# Exploring a minibinder for prefoldin subunit 2

Target, prefoldin subunit 2: MSQQITQRKQQELQLQYTNYKNGLQQIAQKIGDVEQEAEEHKLVLETLEPLSGDRKCFRMINGVLVERTVKDVVPALKTNSEGLKKVLEDLVKQYNSKQQEMEKWKKKNNIQVVQQ

Starting binder: GKSPAEQLAEILIEAQRVLSEIMKKRKRKMKMSEFIEAFHKVVKELAKKMGASKELKDFIDSISPEDFFILFFPVLFFARKQQ

In silico complex, binder last:
Amino acid sequence: MSQQITQRKQQELQLQYTNYKNGLQQIAQKIGDVEQEAEEHKLVLETLEPLSGDRKCFRMINGVLVERTVKDVVPALKTNSEGLKKVLEDLVKQYNSKQQEMEKWKKKNNIQVVQQ
Amino acid sequence: GKSPAEQLAEILIEAQRVLSEIMKKRKRKMKMSEFIEAFHKVVKELAKKMGASKELKDFIDSISPEDFFILFFPVLFFARKQQ
Repeated sequence: MSQQITQRKQQELQLQYTNYKNGLQQIAQKIGDVEQEAEEHKLVLETLEPLSGDRKCFRMINGVLVERTVKDVVPALKTNSEGLKKVLEDLVKQYNSKQQEMEKWKKKNNIQVVQQ
Repeated sequence: GKSPAEQLAEILIEAQRVLSEIMKKRKRKMKMSEFIEAFHKVVKELAKKMGASKELKDFIDSISPEDFFILFFPVLFFARKQQ
């Protein structure tokens, strides 16, 4: 067997490892983005929920500011916040699934983790 | 040109983006009071950078950070955001 075959196998394995690593990083980035938006929703809800439902606030629709009240806005914010929680749960599941896939791939190919 | 309301809408969208970046860079989460103050400060700074009229700048300055947050911050999370 030539060294050429061994070098091609090593290059294929390195590419596959890089693809797993990049996929995990992309999911982790999305998780961070969603967590930030969820925190912003939490801060707003904590501020608005104790207020009178009649307090003025604004909503934006198609780039236009529209006057509403806390009573109108809080349910929409809660719906958004619940949606973000579901997106986050799904992203965590995707991350764990990809991580498990990479670990099975490592075992199948008898791979020790290589830095980079 | 653009009306003060249209300018304010554009400023608020950009302020959300700037605030999100500031929060991501901090090692500690912002407390509510810090976030309310930061929002007002960012809006004031963007009004200057984006060429807001004197009338609009005076309006922003006339409202306390807490009242401004209640009025305008919730508006930024609704349209066209990802779920």

All structures and binding effects described here come from computation, not measurement.

## Round 1: Lys81Arg

What happens when Lys81Arg exchanges one positive side chain for another in the binder's fourth helix?

Prediction: Binding is expected to stay about the same. Lys81 only grazes target Glu37, and arginine only grazes target Asn80, so neither appears to contribute much. The starting design remains the incumbent, the best so far and the base for the next swap.

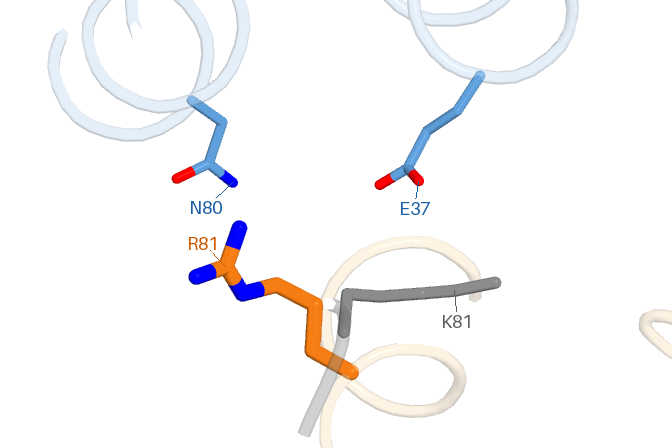
Lys81Arg near target Glu37 and Asn80, with the old side chain gray, the new one orange and target residues blue. These views use one predicted model apiece and draw its polar contacts as dashes; a bond that most other predictions lack is treated as absent in the text.

## Round 2: Val75Trp + Gln83Tyr

How does the binder fare with two new aromatics, Val75Trp + Gln83Tyr, in helix 4 and at the chain's end?

Prediction: The pair is expected to hurt binding, and the incumbent stays. Val75 lies against target Phe58, Arg59, Met60 and Leu65, with a backbone hydrogen bond to Phe58, while Gln83 has no stable partner. The variant cannot be placed reliably on the target. Tryptophan may be too bulky for valine's place, though the swaps are not tested separately.

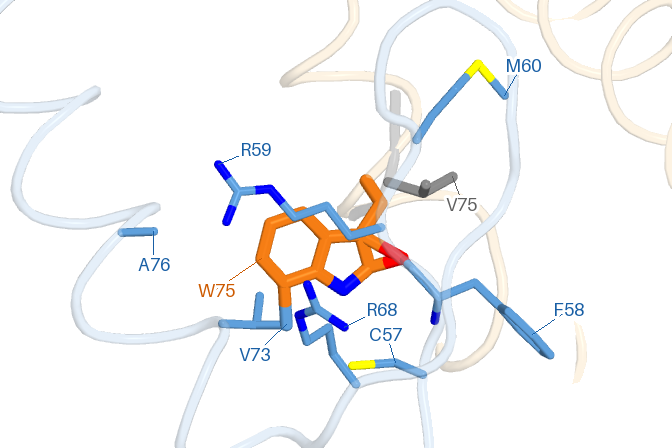
Val75Trp among target residues including Phe58, Arg59 and Met60.

## Round 3: Met32Leu + Phe73Gly

What follows from Met32Leu + Phe73Gly, which shortens a side chain in helix 2 and removes a ring from helix 4?

Prediction: These swaps are expected to help greatly, and both enter the new incumbent. Met32 touches target Leu43, Glu46 and Thr47, whereas leucine keeps only Leu43. Glycine gives up most of the ring's contact with target Val44.

Elsewhere, binder Phe69 gains target Leu43 and binder Pro74 gains target Cys57 and Val73, while binder Lys24 and Phe78 lose their packing against target Gln36 and Val73, respectively. Less bulk may let neighbors settle onto this nonpolar surface, but neither swap can be credited alone.

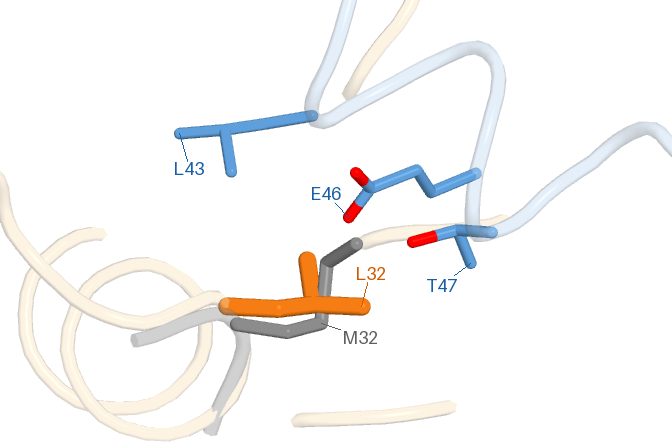
Met32Leu beside target Leu43, Glu46 and Thr47.

## Round 4: Lys29Asn

Does it matter if Lys29Asn removes a positive charge from a binder loop?

Prediction: Little change in binding is expected, so the incumbent stands. Lysine forms a salt bridge with target Glu39, and asparagine still touches that residue without pairing charges. Binder Gln82 also loses contact with target Asn62. The bridge seems dispensable, as those exposed to water often are.

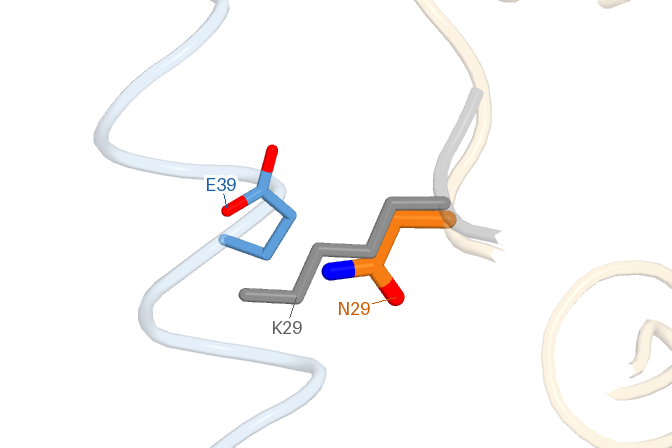
Lys29Asn next to target Glu39.

## Round 5: Phe72Ile

What does Phe72Ile do by trading a ring for a branched side chain in helix 4?

Prediction: It is expected to hurt binding and is set aside. Both side chains rest on target Phe58, and binder Ile70 even gains target Thr47 and Arg55, so the contacts do not explain the loss. Isoleucine's branch close to the backbone may fit this helical position poorly.

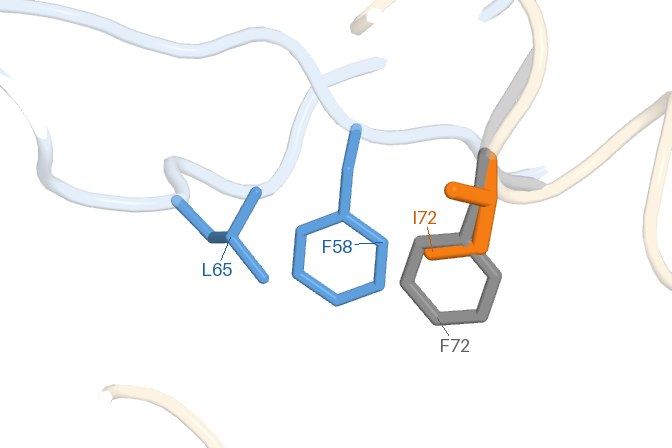
Phe72Ile with target Phe58 and Leu65.

## Round 6: Leu8Phe + Ile70Trp + Phe77Val

What if Leu8Phe + Ile70Trp + Phe77Val redistributes nonpolar bulk across helices 1 and 4?

Prediction: The combination is expected to hurt badly, leaving the incumbent in place. Beforehand, Leu8 meets target Leu65, Ile70 meets target Leu48 and Leu51, and Phe77 spans target Glu40, His41, Val44 and Leu77. Afterward, no dependable bound arrangement emerges. Crowding by the larger side chains is plausible, but the cause is unresolved.

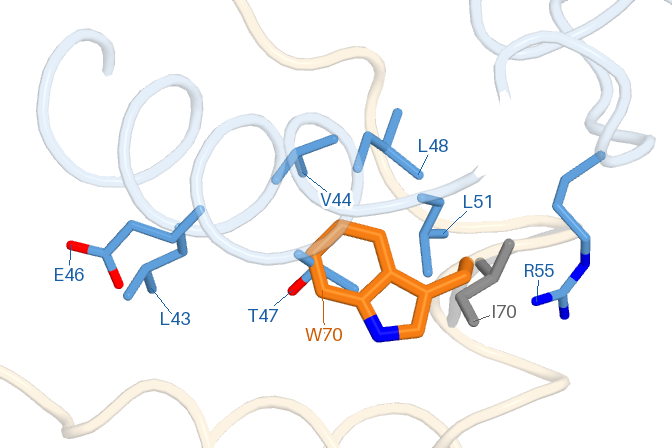
Ile70Trp, with the variant laid onto the earlier design's pose, near target Thr47, Leu48, Leu51 and Arg55.

## Round 7: Phe78Asp

How does Phe78Asp, a negative charge in place of a helix 4 ring, affect the interface?

Prediction: This swap is expected to help, and it joins the incumbent. Like phenylalanine, aspartate lies against target Arg59 and Met60, but it adds a salt bridge to Arg59 and a hydrogen bond to the Met60 backbone. Matching these polar partners probably accounts for the gain. Farther off, binder Ser20 gains a hydrogen bond to target Gln36, and binder Gln82 leaves target Asn62.

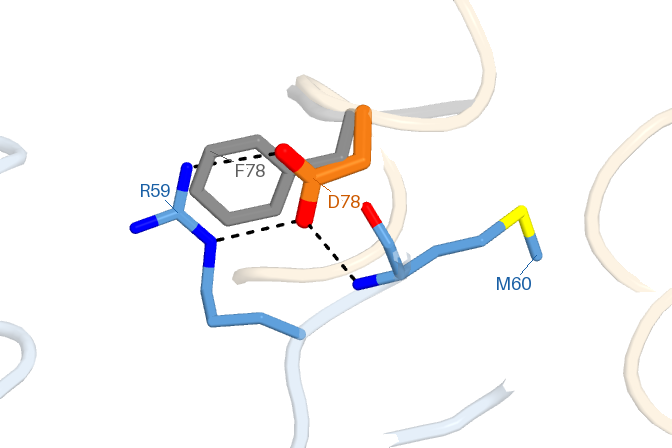
Phe78Asp beside target Arg59 and Met60.

## Round 8: Val75Ala

What comes of trimming a helix 4 side chain with Val75Ala?

Prediction: Expected binding hardly moves, and the incumbent keeps valine. Alanine retains target Phe58 and Arg59 and makes a backbone hydrogen bond with Phe58, but no longer reaches Met60 or Leu65. Binder Leu12 and Ala79 take up contact with Met60, while some packing on the target's helix is lost. These changes may cancel.

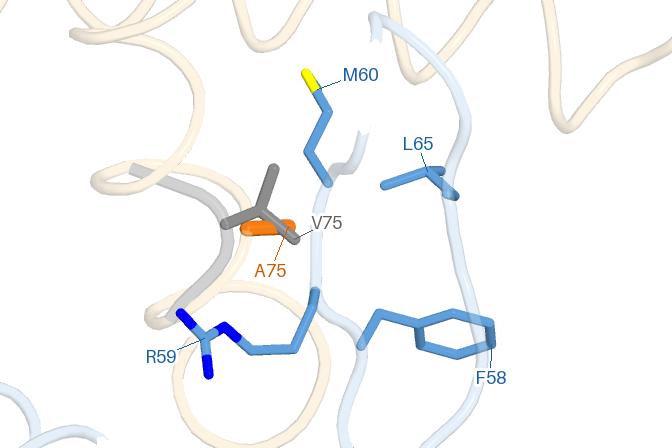
Val75Ala with target Phe58, Arg59, Met60 and Leu65.

## Round 9: Ala5Tyr

Does adding a ring early in helix 1 with Ala5Tyr make a difference?

Prediction: It is expected neither to help nor to hurt, and is not kept. Alanine just brushes target Leu65, while tyrosine reaches target Phe58. An added aromatic contact evidently need not improve predicted binding.

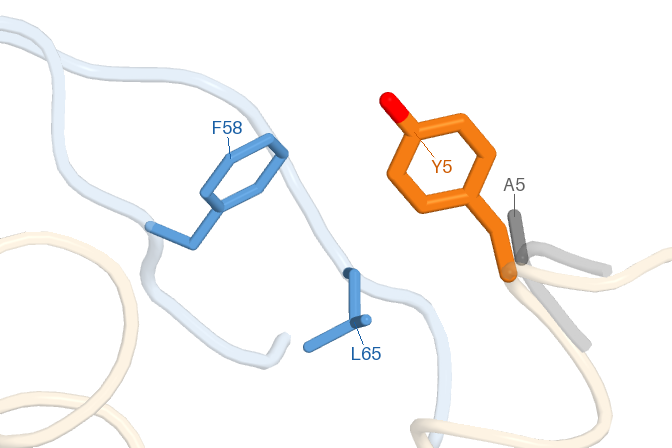
Ala5Tyr near target Phe58 and Leu65.

## Round 10: Phe77His

What happens when Phe77His puts a polar ring in helix 4?

Prediction: The expected effect is about neutral, so the incumbent holds. Histidine stays against target His41 and hydrogen-bonds to it, Glu37 and Asn80, but gives up packing on target Glu40, Val44 and Leu77. Binder Gln16 also gains a hydrogen bond to Glu40. The polar gains may offset the lost packing.

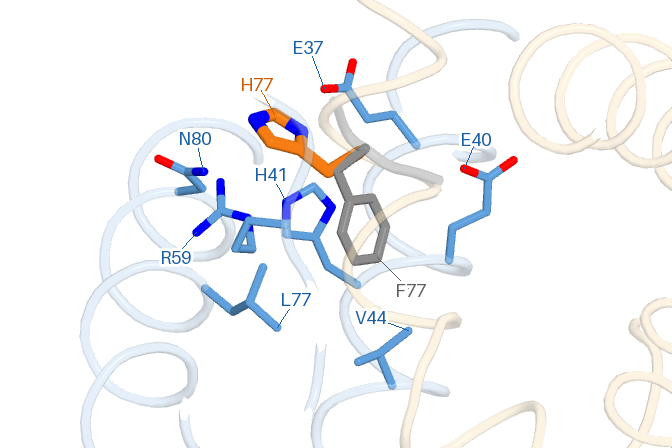
Phe77His among target residues including Glu37, His41, Val44 and Asn80.

## Round 11: Phe72Leu

How does leucine compare with the helix 4 ring it replaces in Phe72Leu?

Prediction: The two are expected to bind about equally, and phenylalanine stays. Leucine keeps target Phe58, and binder Ile70 gains target Thr47 and Arg55, just as with Phe72Ile. Since the same contacts accompany different outcomes, side-chain shape or leucine's greater preference for helices may matter more than aromaticity.

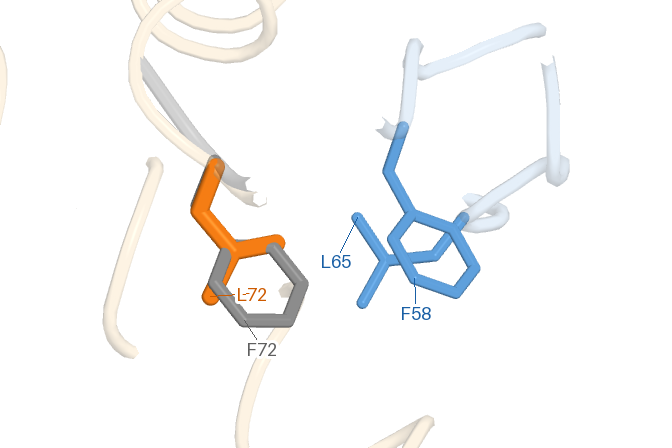
Phe72Leu with target Phe58 and Leu65.

## Round 12: Met23Arg + Gly73Ile

What results from Met23Arg + Gly73Ile, adding charge to helix 1 and bulk to helix 4?

Prediction: No clear change in binding is expected, and neither swap is carried forward. Arginine keeps methionine's contact with target Gln36 but not Glu40, while isoleucine packs against target Val44, which glycine scarcely reaches. Other losses include binder Phe35's contact with target Leu43. Position 73 apparently need not be glycine, at least in this pairing.

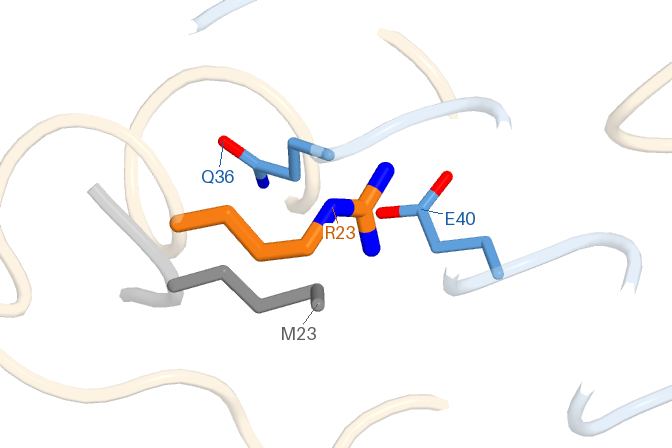
Met23Arg beside target Gln36 and Glu40.

## Round 13: Lys24Phe + Asp78Phe

What if Lys24Phe + Asp78Phe replaces charges in helices 1 and 4 with rings?

Prediction: Together they are expected to hurt, so the incumbent remains. Position 24 only skims target Gln36 with either side chain. Phe78 adds contact with target Val73, Ala76 and Leu77 but forfeits the salt bridge to target Arg59 and the hydrogen bond to Met60. Given round 7, losing those polar bonds is the likelier cause.

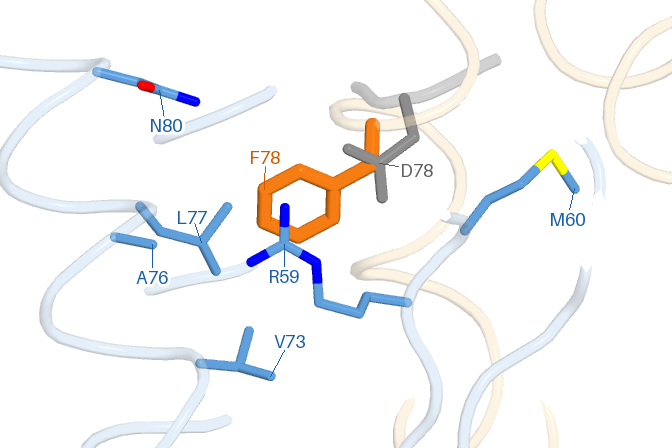
Asp78Phe near target Arg59, Met60, Val73, Ala76 and Leu77.

## Round 14: Lys29Tyr + Val75Phe

How do aromatics in the loop and helix 4 fare in Lys29Tyr + Val75Phe?

Prediction: This pair is expected to hurt binding and is dropped. Tyrosine touches target Glu39 without the salt bridge. Phe75 keeps target Met60 and Leu65 but loses Phe58 and Arg59, and binder Leu12 parts from Leu65. Alongside round 2, this suggests limited room at position 75, although the tyrosine could share the blame.

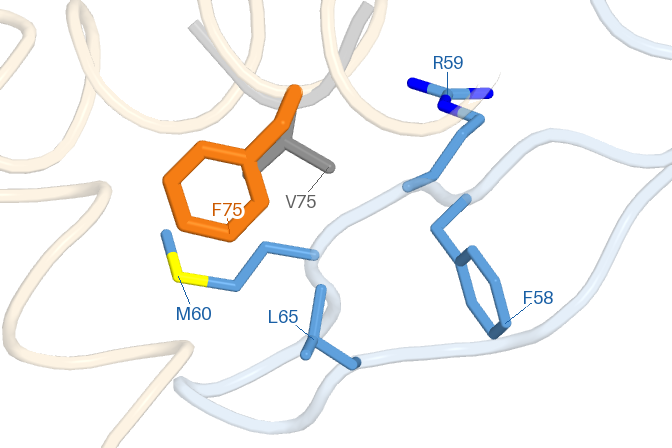
Val75Phe with target Phe58, Arg59, Met60 and Leu65.

## Round 15: Lys24Ser

Does shortening a helix 1 side chain with Lys24Ser alter anything?

Prediction: Binding is expected to hold level, and the incumbent is unchanged. Lysine makes only glancing contact with target Asp33 and Gln36, as serine does with Gln36, so there seems little to lose.

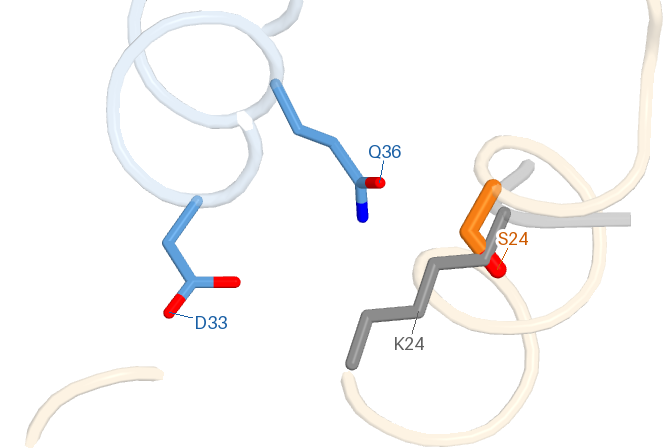
Lys24Ser near target Asp33 and Gln36.

## Round 16: Phe77Asn

What does a small amide do in helix 4 when Phe77Asn removes the ring?

Prediction: Neither help nor harm is expected, and the swap is not adopted. Of phenylalanine's target partners, asparagine retains only His41. Binder Gln16 again gains a hydrogen bond to target Glu40, which may compensate. Position 77 looks more tolerant than its broad packing would suggest.

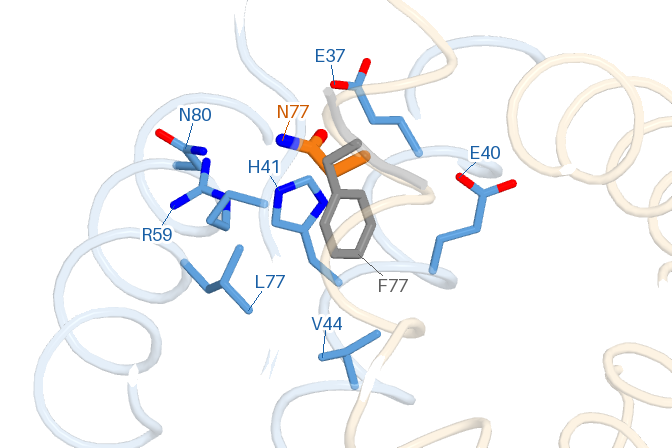
Phe77Asn among target residues including Glu40, His41, Val44 and Leu77.

## Round 17: Pro74Ile

What is the effect of replacing a rigid helix 4 proline through Pro74Ile?

Prediction: Expected binding is much the same, so proline stays. It touches target Val44 and Val73, whereas isoleucine touches target Arg59, Val73 and Leu77. Binder Ile70 and Asp78 lose packing against target Leu48 and Arg59, respectively. This looks like an even exchange of contacts.

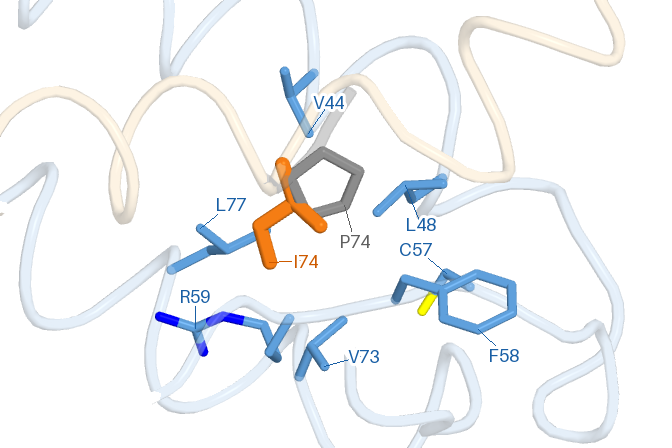
Pro74Ile near target Val44, Arg59, Val73 and Leu77.

## Round 18: Leu8Ile + Lys29Tyr

How does the binder respond to Leu8Ile + Lys29Tyr, an isomer in helix 1 and a ring in the loop?

Prediction: The swaps are expected to hurt severely, and the incumbent stands. The binder shifts on the target, and neither new residue finds a lasting partner, where Leu8 had target Leu65 and Lys29 had target Glu39. Binder Ala9 and Leu12 also lose Leu65, and binder Phe69 loses target Leu43. Disturbed packing around Leu65 is a plausible cause, but Lys29Tyr appears in round 14 too and may contribute.

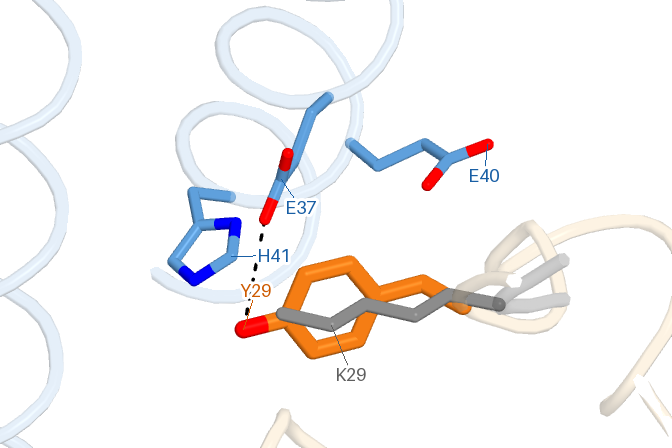
Lys29Tyr, with the old binder laid onto the new pose, near target Glu37, Glu40 and His41.

## Round 19: Ser20Asn + Val75Ala + Phe77Ile

What happens when Ser20Asn + Val75Ala + Phe77Ile combines an amide in helix 1 with smaller side chains in helix 4?

Prediction: The trio is expected to help, and this variant becomes the incumbent. Asn20 loses serine's hydrogen bond to target Gln36. Ala75 makes a backbone hydrogen bond with target Phe58 while releasing Met60 and Leu65, and Ile77 preserves the ring's contacts with target Glu40, His41, Val44 and Leu77.

Binder Leu12 and Ala79 gain Met60, and binder Gln16 hydrogen-bonds to Glu40. Smaller side chains may allow a closer fit, but Val75Ala alone is about neutral and the other swaps are never isolated.

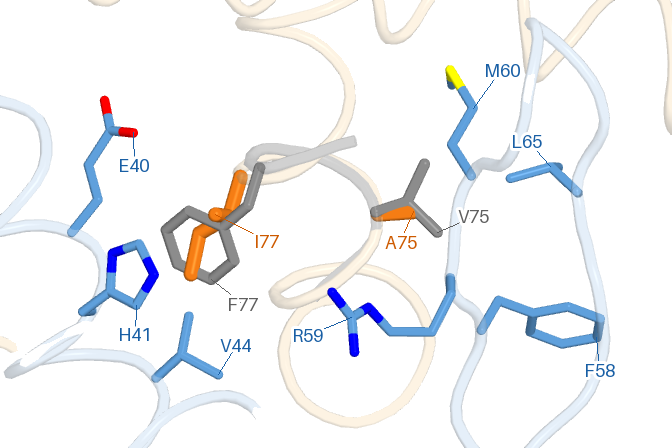
Phe77Ile and Val75Ala with target Glu40, His41, Val44, Phe58, Arg59 and Met60.

## What this target wants from a binder

The best design overall carries Ser20Asn + Met32Leu + Phe73Gly + Val75Ala + Phe77Ile + Phe78Asp and is predicted to bind far better than the start.

Its sequence: GKSPAEQLAEILIEAQRVLNEIMKKRKRKMKLSEFIEAFHKVVKELAKKMGASKELKDFIDSISPEDFFILFGPALIDARKQQ

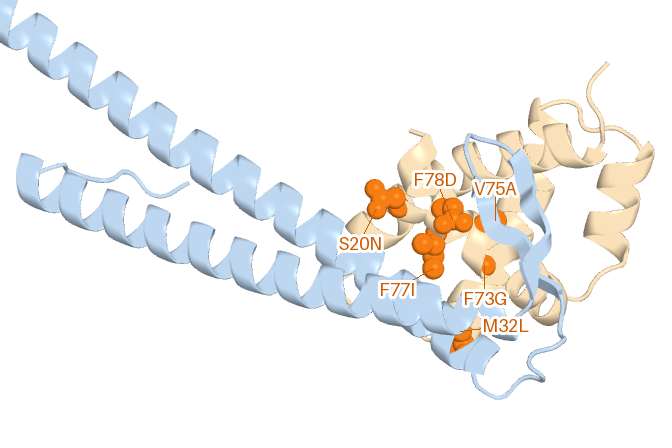
The whole final complex, with the target pale blue, the binder pale orange and side chains that differ from the start as orange spheres.

The predictions favor a binder whose fourth helix spans the target's helical surface and neighboring strand. Nonpolar binder Phe69, Ile70, Pro74 and Ile77, joined by Leu32 and Phe35 from helix 2, cover the patch around target Leu43, Val44 and Leu48. Leu32 and Gly73 are favored as a pair, and position 77 also tolerates histidine or asparagine.

Along the strand, binder Leu71 and Ala75 make backbone hydrogen bonds with target Phe58. The predictions favor alanine or valine at binder position 75 and phenylalanine or leucine at 72. The clearest single preference is aspartate at 78, which engages target Arg59 and the Met60 backbone. From helix 1, nonpolar Leu8, Ala9, Leu12 and Ile13 cover target Leu65 and Met60, while the single swaps at peripheral binder positions 5, 24 and 81 change little.

The predictions argue against isoleucine at 72 and a return to phenylalanine at 78. Less certainly, because these swaps appear only in combinations, they also disfavor large aromatics at 70 or 75, tyrosine at 29 and replacing Leu8.